Interviewer: What is the target, and where is its site?

Designer: It is a DUF4902 domain-containing protein from Sphingomonadaceae. The site spans hydrophobic strand residues, several loops, one of them acidic, and a helix near the C-terminus. The structures and binding effects we discuss are all computed, not measured.

Interviewer: The target sequence is: MRSHLEFRSGALRDPPATALRGELLARQLMIGLPAQGYRIKNVVAEDWGWCVAVDNPGFALWIGCGALVGHDDGHLCFIHPSKPRLWTWMGRVDARETVDRLASALESCIRRSGVAHHLRWWSEEEVKAGRR

The starting binder is an antibody Fv: VH: QVQLTESGPGLVAPSQSLSITCTVSGFDLIYYAVHWVRQPPGKGLEWLVVIYMLNLKAYNSALKSRLSISKDNSKSQVFLKMNSLQTDDTAMYYCARLGLHVYWGQGTTLTVSS VL: DIELTQSPATLSVTPGDSVSLSCRASQSIYSHLHWYQQKSHESPRLLIKYASQLVSGIPSRFSGSGSGTDFTLSINSVETEDFGMYFCQQDKSDPWTFGGGTKLEIK

Folding the sequences together gives this model.
Amino acid sequence: MRSHLEFRSGALRDPPATALRGELLARQLMIGLPAQGYRIKNVVAEDWGWCVAVDNPGFALWIGCGALVGHDDGHLCFIHPSKPRLWTWMGRVDARETVDRLASALESCIRRSGVAHHLRWWSEEEVKAGRR
Amino acid sequence: QVQLTESGPGLVAPSQSLSITCTVSGFDLIYYAVHWVRQPPGKGLEWLVVIYMLNLKAYNSALKSRLSISKDNSKSQVFLKMNSLQTDDTAMYYCARLGLHVYWGQGTTLTVSS
Amino acid sequence: DIELTQSPATLSVTPGDSVSLSCRASQSIYSHLHWYQQKSHESPRLLIKYASQLVSGIPSRFSGSGSGTDFTLSINSVETEDFGMYFCQQDKSDPWTFGGGTKLEIK
């Protein structure tokens, strides 16, 4: 299941004075995700950047927008949930199809926002095991 | 609630290696970086190393040759190793989540002495 | 590496005095400067983030100012609980760095 996306883009580079990186990327998602039928629930600051929450029946669904360390034009997105199945008030639910559709929508927003390169998806298993 | 807890050896002889474990709860290491910071007795804070959510790492330039960091995301643990200990490596060692919200562990004391 | 120089090293004051602590960066860090307080035998506590943003729960007598290379932490009417160490820290670039600290002590 796609969990984390790293990529490079000069078009999405935040100005050097930006306090919390990932703002331009989050703004791009605020335009691109509604165009694909998602409703933005809220956008809030987090340690790593900006959290873009979308409406979703049954469980919380959001995209984190941050910086890829070591690169001024480096970007990191990640999707919650990262696990294929969740416990909810209605019992255990399967998140795989919902997350996969959001991951495809996210990648589409990034490719349309400017020149993006070095796109790499990480599964939860790859993130847990670390970069090879 | 976010917590970080350090666990280390307390006393180590010179030239040996330090290994300290940071155990975290209330957040997932796939979404947050963890930092190590030390403080020699009566002295200031010295940033040591960070491990980012995709295992990218950055090191204090003066200590890079002696430091390593790793994590086990499924156990919620971060591991610090420092080789070739000297008496001036005696300090309080903290793990921390440093960002918009800041969380420090309570620290663990390392004494390097014969 | 970005070097942070704090001054003065020690500041002796009477409760009720107002004080200013300086932090100077070796190159521009824009507003990526944070202020911590540390009392004896405690972990550091964040007071000010991004040069001037007061952290929730921190008393309003604390304030921060500056950008670029010169930064100031101000305490209006020091209280007895404010004595301790103060550190500035930058996160503009890796490696992250702390200033050497200012000790605020009772006269």

Numbering runs sequentially along each chain, without an antibody scheme. The first candidate is light K92Y, in CDR-L3, where the lysine hydrogen-bonds to the backbone of target P16. Does it weaken binding?

Designer: No, predicted binding looks unaffected. The tyrosine only grazes target P16, but light H32 picks up a hydrogen bond to that backbone, which may compensate. The starting design stays.

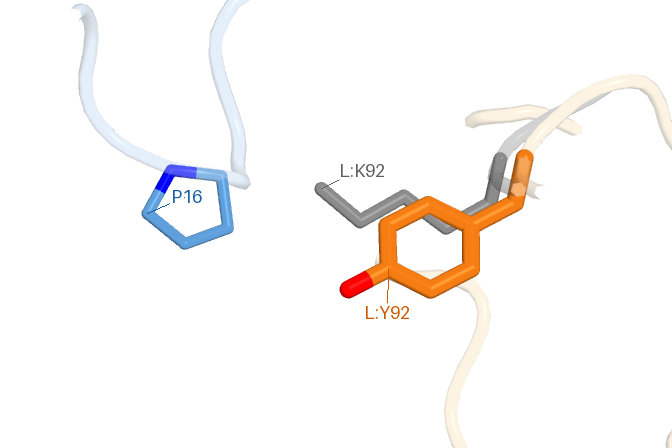
Light K92Y beside target P16, with the old side chain gray, the new one orange and the target blue. Each close-up shows one of several predicted models, with close polar atoms joined by dashes; the description keeps to bonds found in a majority of the models.

Interviewer: Heavy Y32, in CDR-H1, rests against target D47 and W48. Heavy L100, in CDR-H3, lies along target A45, E46 and D47, with a backbone hydrogen bond to the last. Which direction does binding move with heavy Y32K plus L100N?

Designer: Sharply downward, in the prediction. No reliable binding pose emerges. Trading a ring and a hydrophobic side chain for polar ones probably spoils the fit against the acidic loop, though neither substitution can be blamed separately.

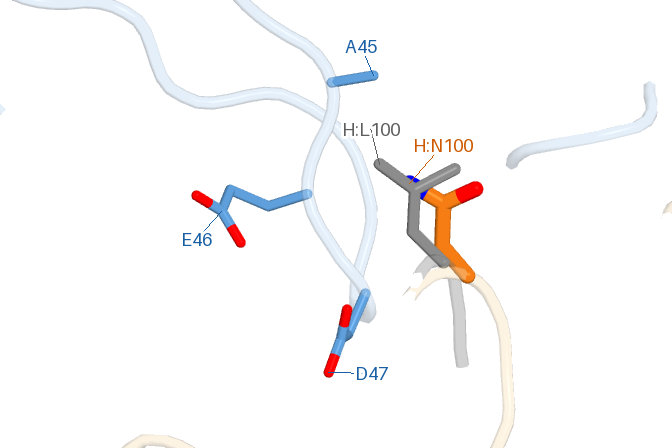
Heavy L100N, laid onto the earlier design's pose, with target A45, E46 and D47.

Interviewer: Heavy L54, in CDR-H2, sits among target H4, L76, W122 and V127. Tell me what heavy L54E does to affinity when paired with heavy L100F, at that acidic loop.

Designer: It is predicted to lower it greatly, leaving the antibody's placement uncertain. Burying a charge among mostly hydrophobic residues is usually costly, and the phenylalanine might crowd the loop. Either or both could be responsible.

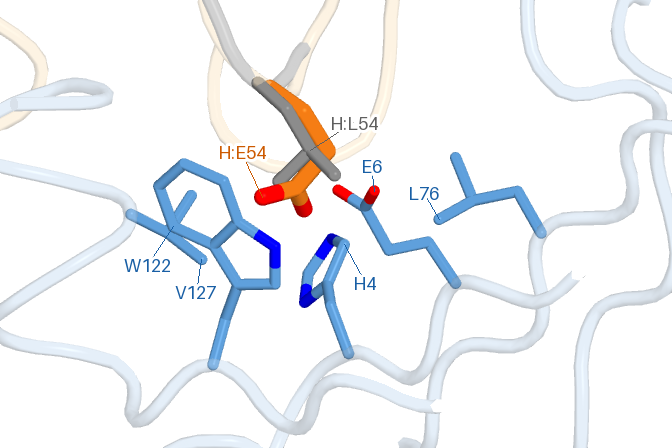
Heavy L54E, superimposed on the earlier design's pose, with target H4, L76, W122 and V127.

Interviewer: Heavy I30, in CDR-H1, touches target H4 and V127, and its backbone hydrogen-bonds to that histidine. Should heavy I30K be considered a gain-of-binding variant?

Designer: No, it loses much of its predicted binding, and there is no dependable complex to inspect. A compact hydrophobic side chain presumably suits target V127 better than a long, charged one.

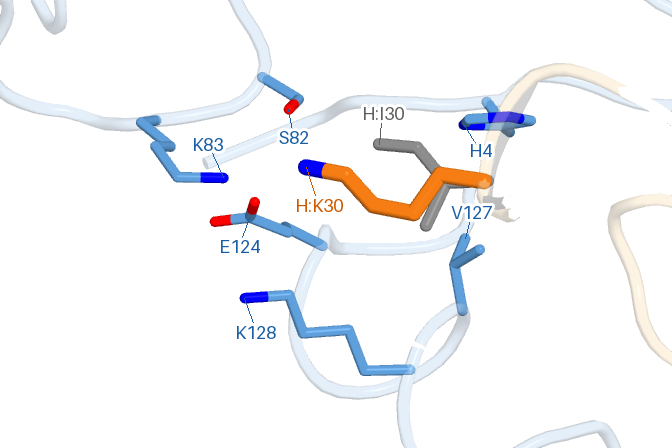
Heavy I30K, placed on the earlier design's pose, near target H4, E124, V127 and K128.

Interviewer: Back to the lysine that bonds to the backbone of target P16. How would you rate light K92N?

Designer: Neutral, most likely, according to the predictions. The asparagine makes no lasting target contact, and light H32 again bonds to target P16. The lysine seems dispensable, but replacing it offers no advantage here.

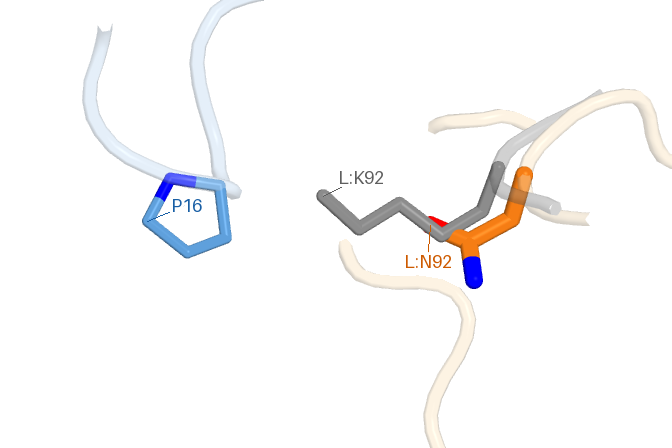
Light K92N next to target P16.

Interviewer: Heavy Y32H changes only the tyrosine lying against target D47 and W48. Does it weaken binding?

Designer: Yes, modelled binding falls steeply, and no trustworthy pose remains. Histidine is aromatic too, but smaller and more polar, so I infer that this spot needs tyrosine's reach or broader surface.

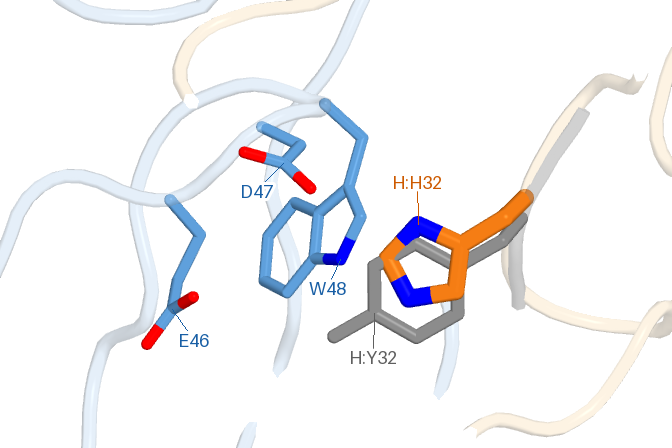
Heavy Y32H with target E46, D47 and W48.

Interviewer: Heavy L56, in CDR-H2, only brushes target V69. Which way does binding move with heavy L56F?

Designer: Nowhere; the prediction stays about flat. The ring settles against target V69 and R132, but that extra contact brings no evident benefit. The starting design is still the best design so far.

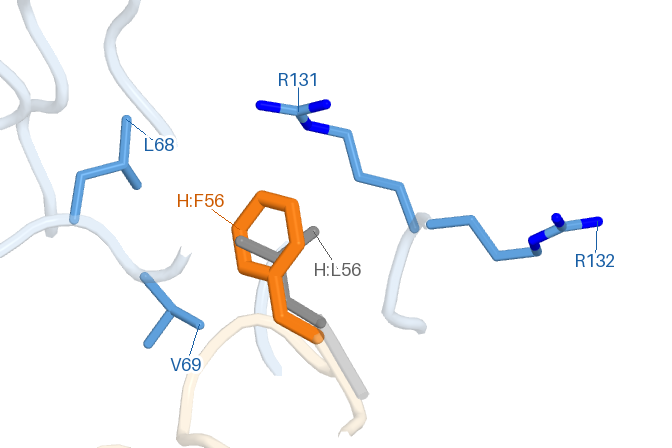
Heavy L56F among target L68, V69, R131 and R132.

Interviewer: Take the same leucine, just within reach of target V69, and tell me what heavy L56R does to affinity.

Designer: It raises predicted affinity, and this candidate becomes the best design so far. The arginine lies against target L68 and hydrogen-bonds to the backbone of target V69. Since phenylalanine's bulk does not help, the likely advantage is a long side chain ending in hydrogen-bond donors.

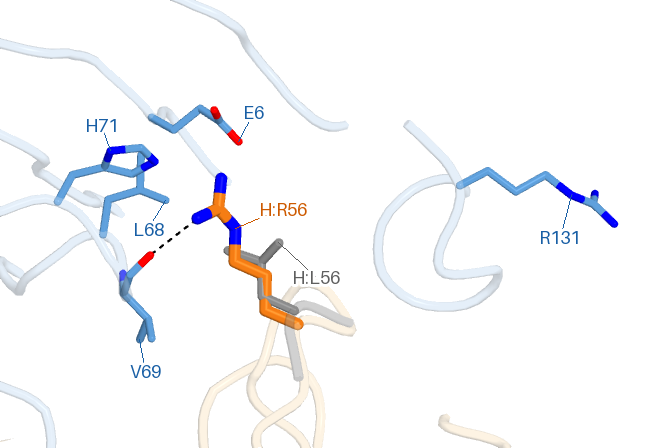
Heavy L56R with target E6, L68, V69 and H71.

Interviewer: Heavy R56S now replaces that arginine at target L68 and V69. Should it count as a gain-of-binding variant?

Designer: No, the computed loss is large. Serine scarcely reaches target V69 and R132, and is probably too short to supply arginine's hydrogen bond. Farther away, heavy I30 loses its packing against target H4, and heavy Y31 its bond to the backbone of target I79. The arginine stays.

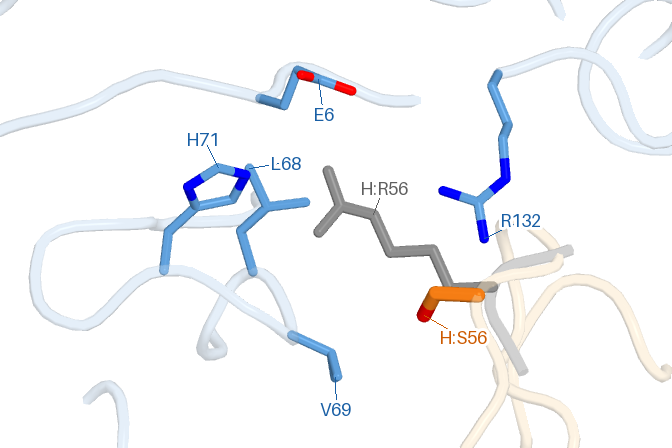
Heavy R56S near target E6, L68, V69 and R132.

Interviewer: Heavy Y31, in CDR-H1, nestles among target H4, W62, F78 and H80. It hydrogen-bonds to the backbone of target I79 and, through its own backbone, to target W48. Rate heavy Y31Q.

Designer: Very harmful, most likely; the prediction no longer gives a convincing pose. Glutamine can form hydrogen bonds, but it lacks the broad ring that this aromatic cluster appears to need.

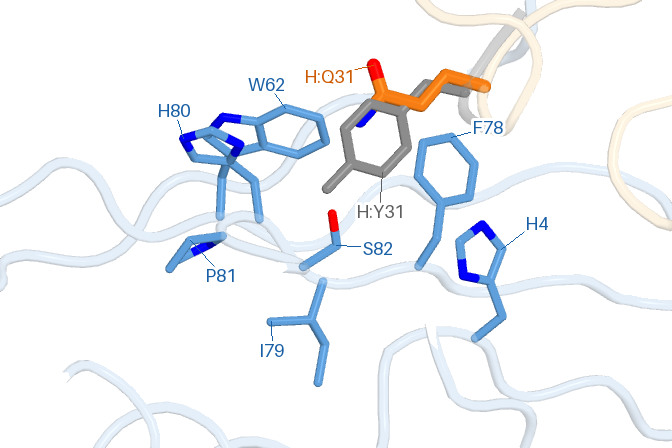
Heavy Y31Q amid target H4, W62, F78, I79 and H80.

Interviewer: Heavy N55, in CDR-H2, contacts target G130, while light D94, in CDR-L3, skims target V69. Does heavy N55F together with light D94Y weaken binding?

Designer: No, the pair strengthens predicted binding, and both carry forward. The phenylalanine covers target K128, A129 and G130 at the helix end, and the tyrosine leans on target V69. Heavy M53 also gains contact with target W48, although heavy I30 and Y31 let go of target H4. Added aromatic packing plausibly explains the gain, but I cannot divide the credit.

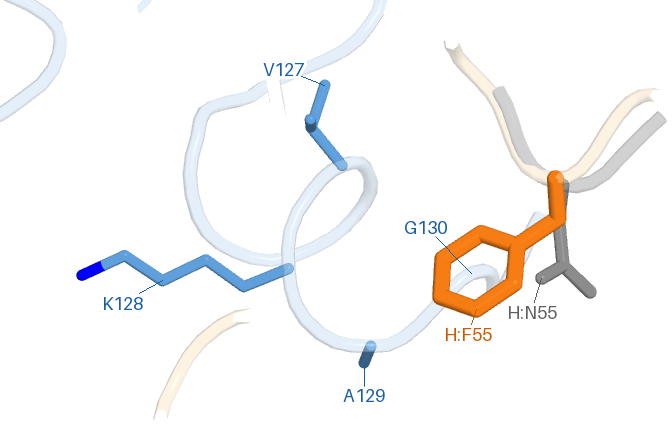
Heavy N55F beside target V127, K128, A129 and G130.

Interviewer: Heavy L54 still sits among target H4, L76, W122 and V127. Which direction does binding move with heavy L54V?

Designer: Downward, and the predicted drop is large. Valine keeps target L76 and W122 but loses H4 and V127. Being hydrophobic is apparently not enough: leucine's extra length seems necessary to span the patch.

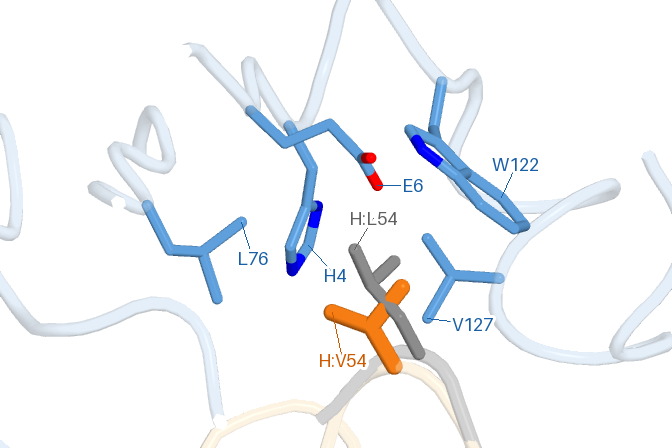
Heavy L54V with target H4, L76, W122 and V127.

Interviewer: Heavy G99, in CDR-H3, hardly meets target D47. Tell me what heavy G99R does to affinity.

Designer: It is expected to raise it, making this the best design so far. The arginine presses against target D47. Heavy H101 gains a backbone hydrogen bond to that aspartate as heavy L100 loses its own and reaches target L20. Heavy R56 slips off target L68. A positive charge probably suits the acidic loop, though the new arginine shows no salt bridge.

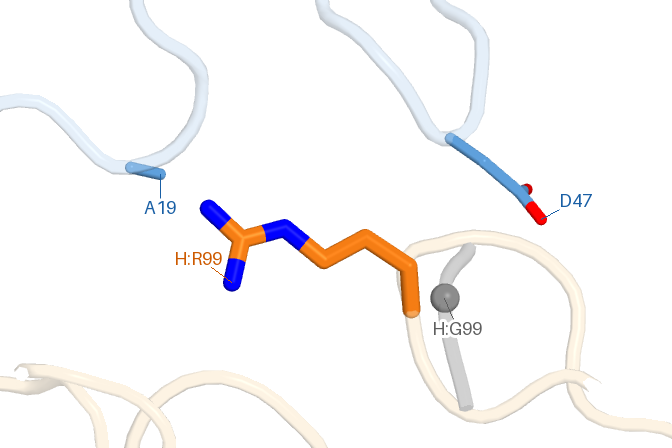
Heavy G99R near target A19 and D47.

Interviewer: Light K92 still bonds to the backbone of target P16. On this new background, should light K92Y be considered a gain-of-binding variant?

Designer: No, the modelled effect is neutral again, so the lysine remains. The tyrosine makes only glancing contact with target P16, while heavy R56 regains target L68. This light-chain position appears to contribute little.

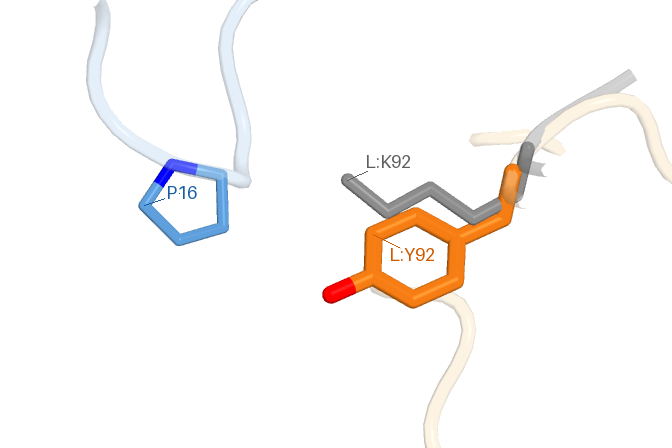
Light K92Y alongside target P16.

Interviewer: Heavy Y32 now lies against target E46, D47 and W48 and hydrogen-bonds to the glutamate. Heavy M53, in CDR-H2, touches target W48, L76 and F78. Rate heavy Y32L combined with M53F.

Designer: Harmful, most likely, by a wide predicted margin. The phenylalanine keeps methionine's partners, but the leucine retains only a faint touch on target D47. Heavy Y31 also loses its bond to target I79, among other shifts. I suspect the missing tyrosine, given the histidine result there, but the phenylalanine may contribute.

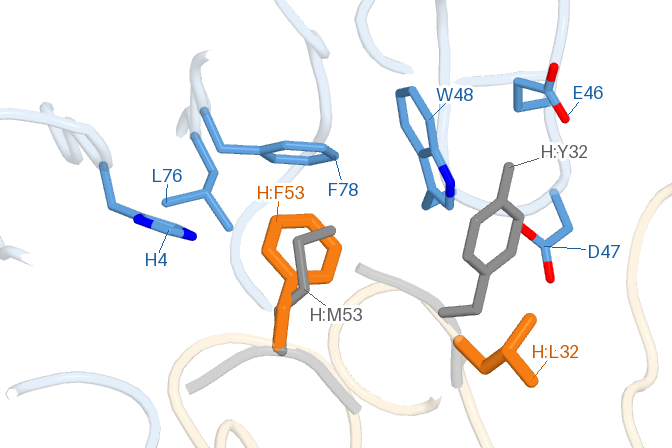
Heavy M53F and Y32L with target E46, D47, W48, L76 and F78.

Interviewer: Heavy R97, in CDR-H3, forms a salt bridge with target D47. Does heavy R97P weaken binding?

Designer: Yes, severely in the prediction, with no credible pose left. Proline removes the charge and restricts the backbone, so the cause could be the lost salt bridge, a distorted loop or both.

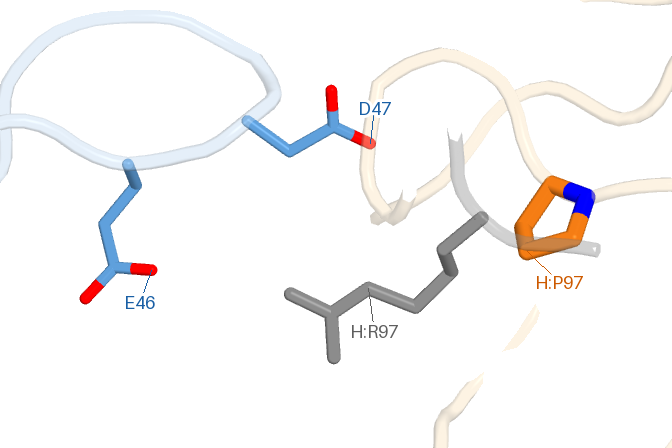
Heavy R97P beside target E46 and D47.

Interviewer: Which design comes out best overall?

Designer: The one carrying heavy N55F, L56R and G99R with light D94Y. It is predicted to bind far better than the starting design, and its interface is modelled with confidence. In that complex heavy R56 forms a salt bridge with target E6, so its partners differ between designs.

Its sequence is: VH: QVQLTESGPGLVAPSQSLSITCTVSGFDLIYYAVHWVRQPPGKGLEWLVVIYMLFRKAYNSALKSRLSISKDNSKSQVFLKMNSLQTDDTAMYYCARLRLHVYWGQGTTLTVSS VL: DIELTQSPATLSVTPGDSVSLSCRASQSIYSHLHWYQQKSHESPRLLIKYASQLVSGIPSRFSGSGSGTDFTLSINSVETEDFGMYFCQQDKSYPWTFGGGTKLEIK

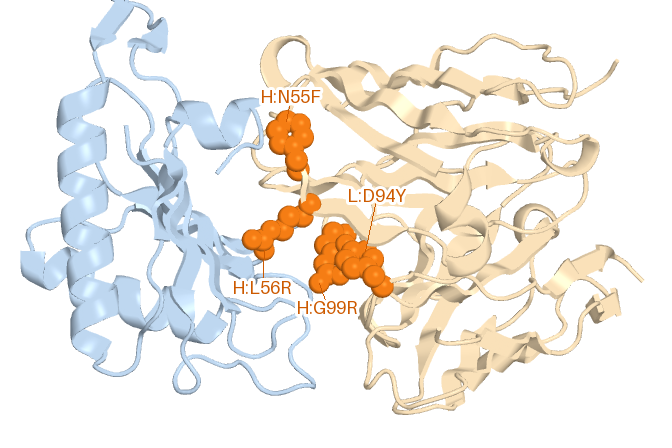
The whole final complex, with the target pale blue, the binder pale orange and side chains that differ from the start as orange spheres.

Interviewer: So what does this target want from a binder?

Designer: The predictions favor an interface carried mainly by the heavy chain. That means tyrosine at heavy 31 for the aromatic cluster around target W62 and F78, and tyrosine at heavy 32 along target E46 to W48. They favor isoleucine at heavy 30 beside target V127, and leucine at heavy 54 reaching across target H4, W122 and V127.

They also favor arginines at heavy 97 and 99, facing target D47, and at heavy 56, within reach of target E6 or the V69 backbone. Aromatic rings at heavy 55 and light 94 help as a pair, while light 92 accepts lysine, asparagine or tyrosine about equally.

They argue against replacing either CDR-H1 tyrosine with something smaller, shortening heavy 54 or 56, or putting lysine at heavy 30 or proline at heavy 97. Heavy M53 and L100 change only in paired substitutions that fare poorly, so keeping them is the cautious choice.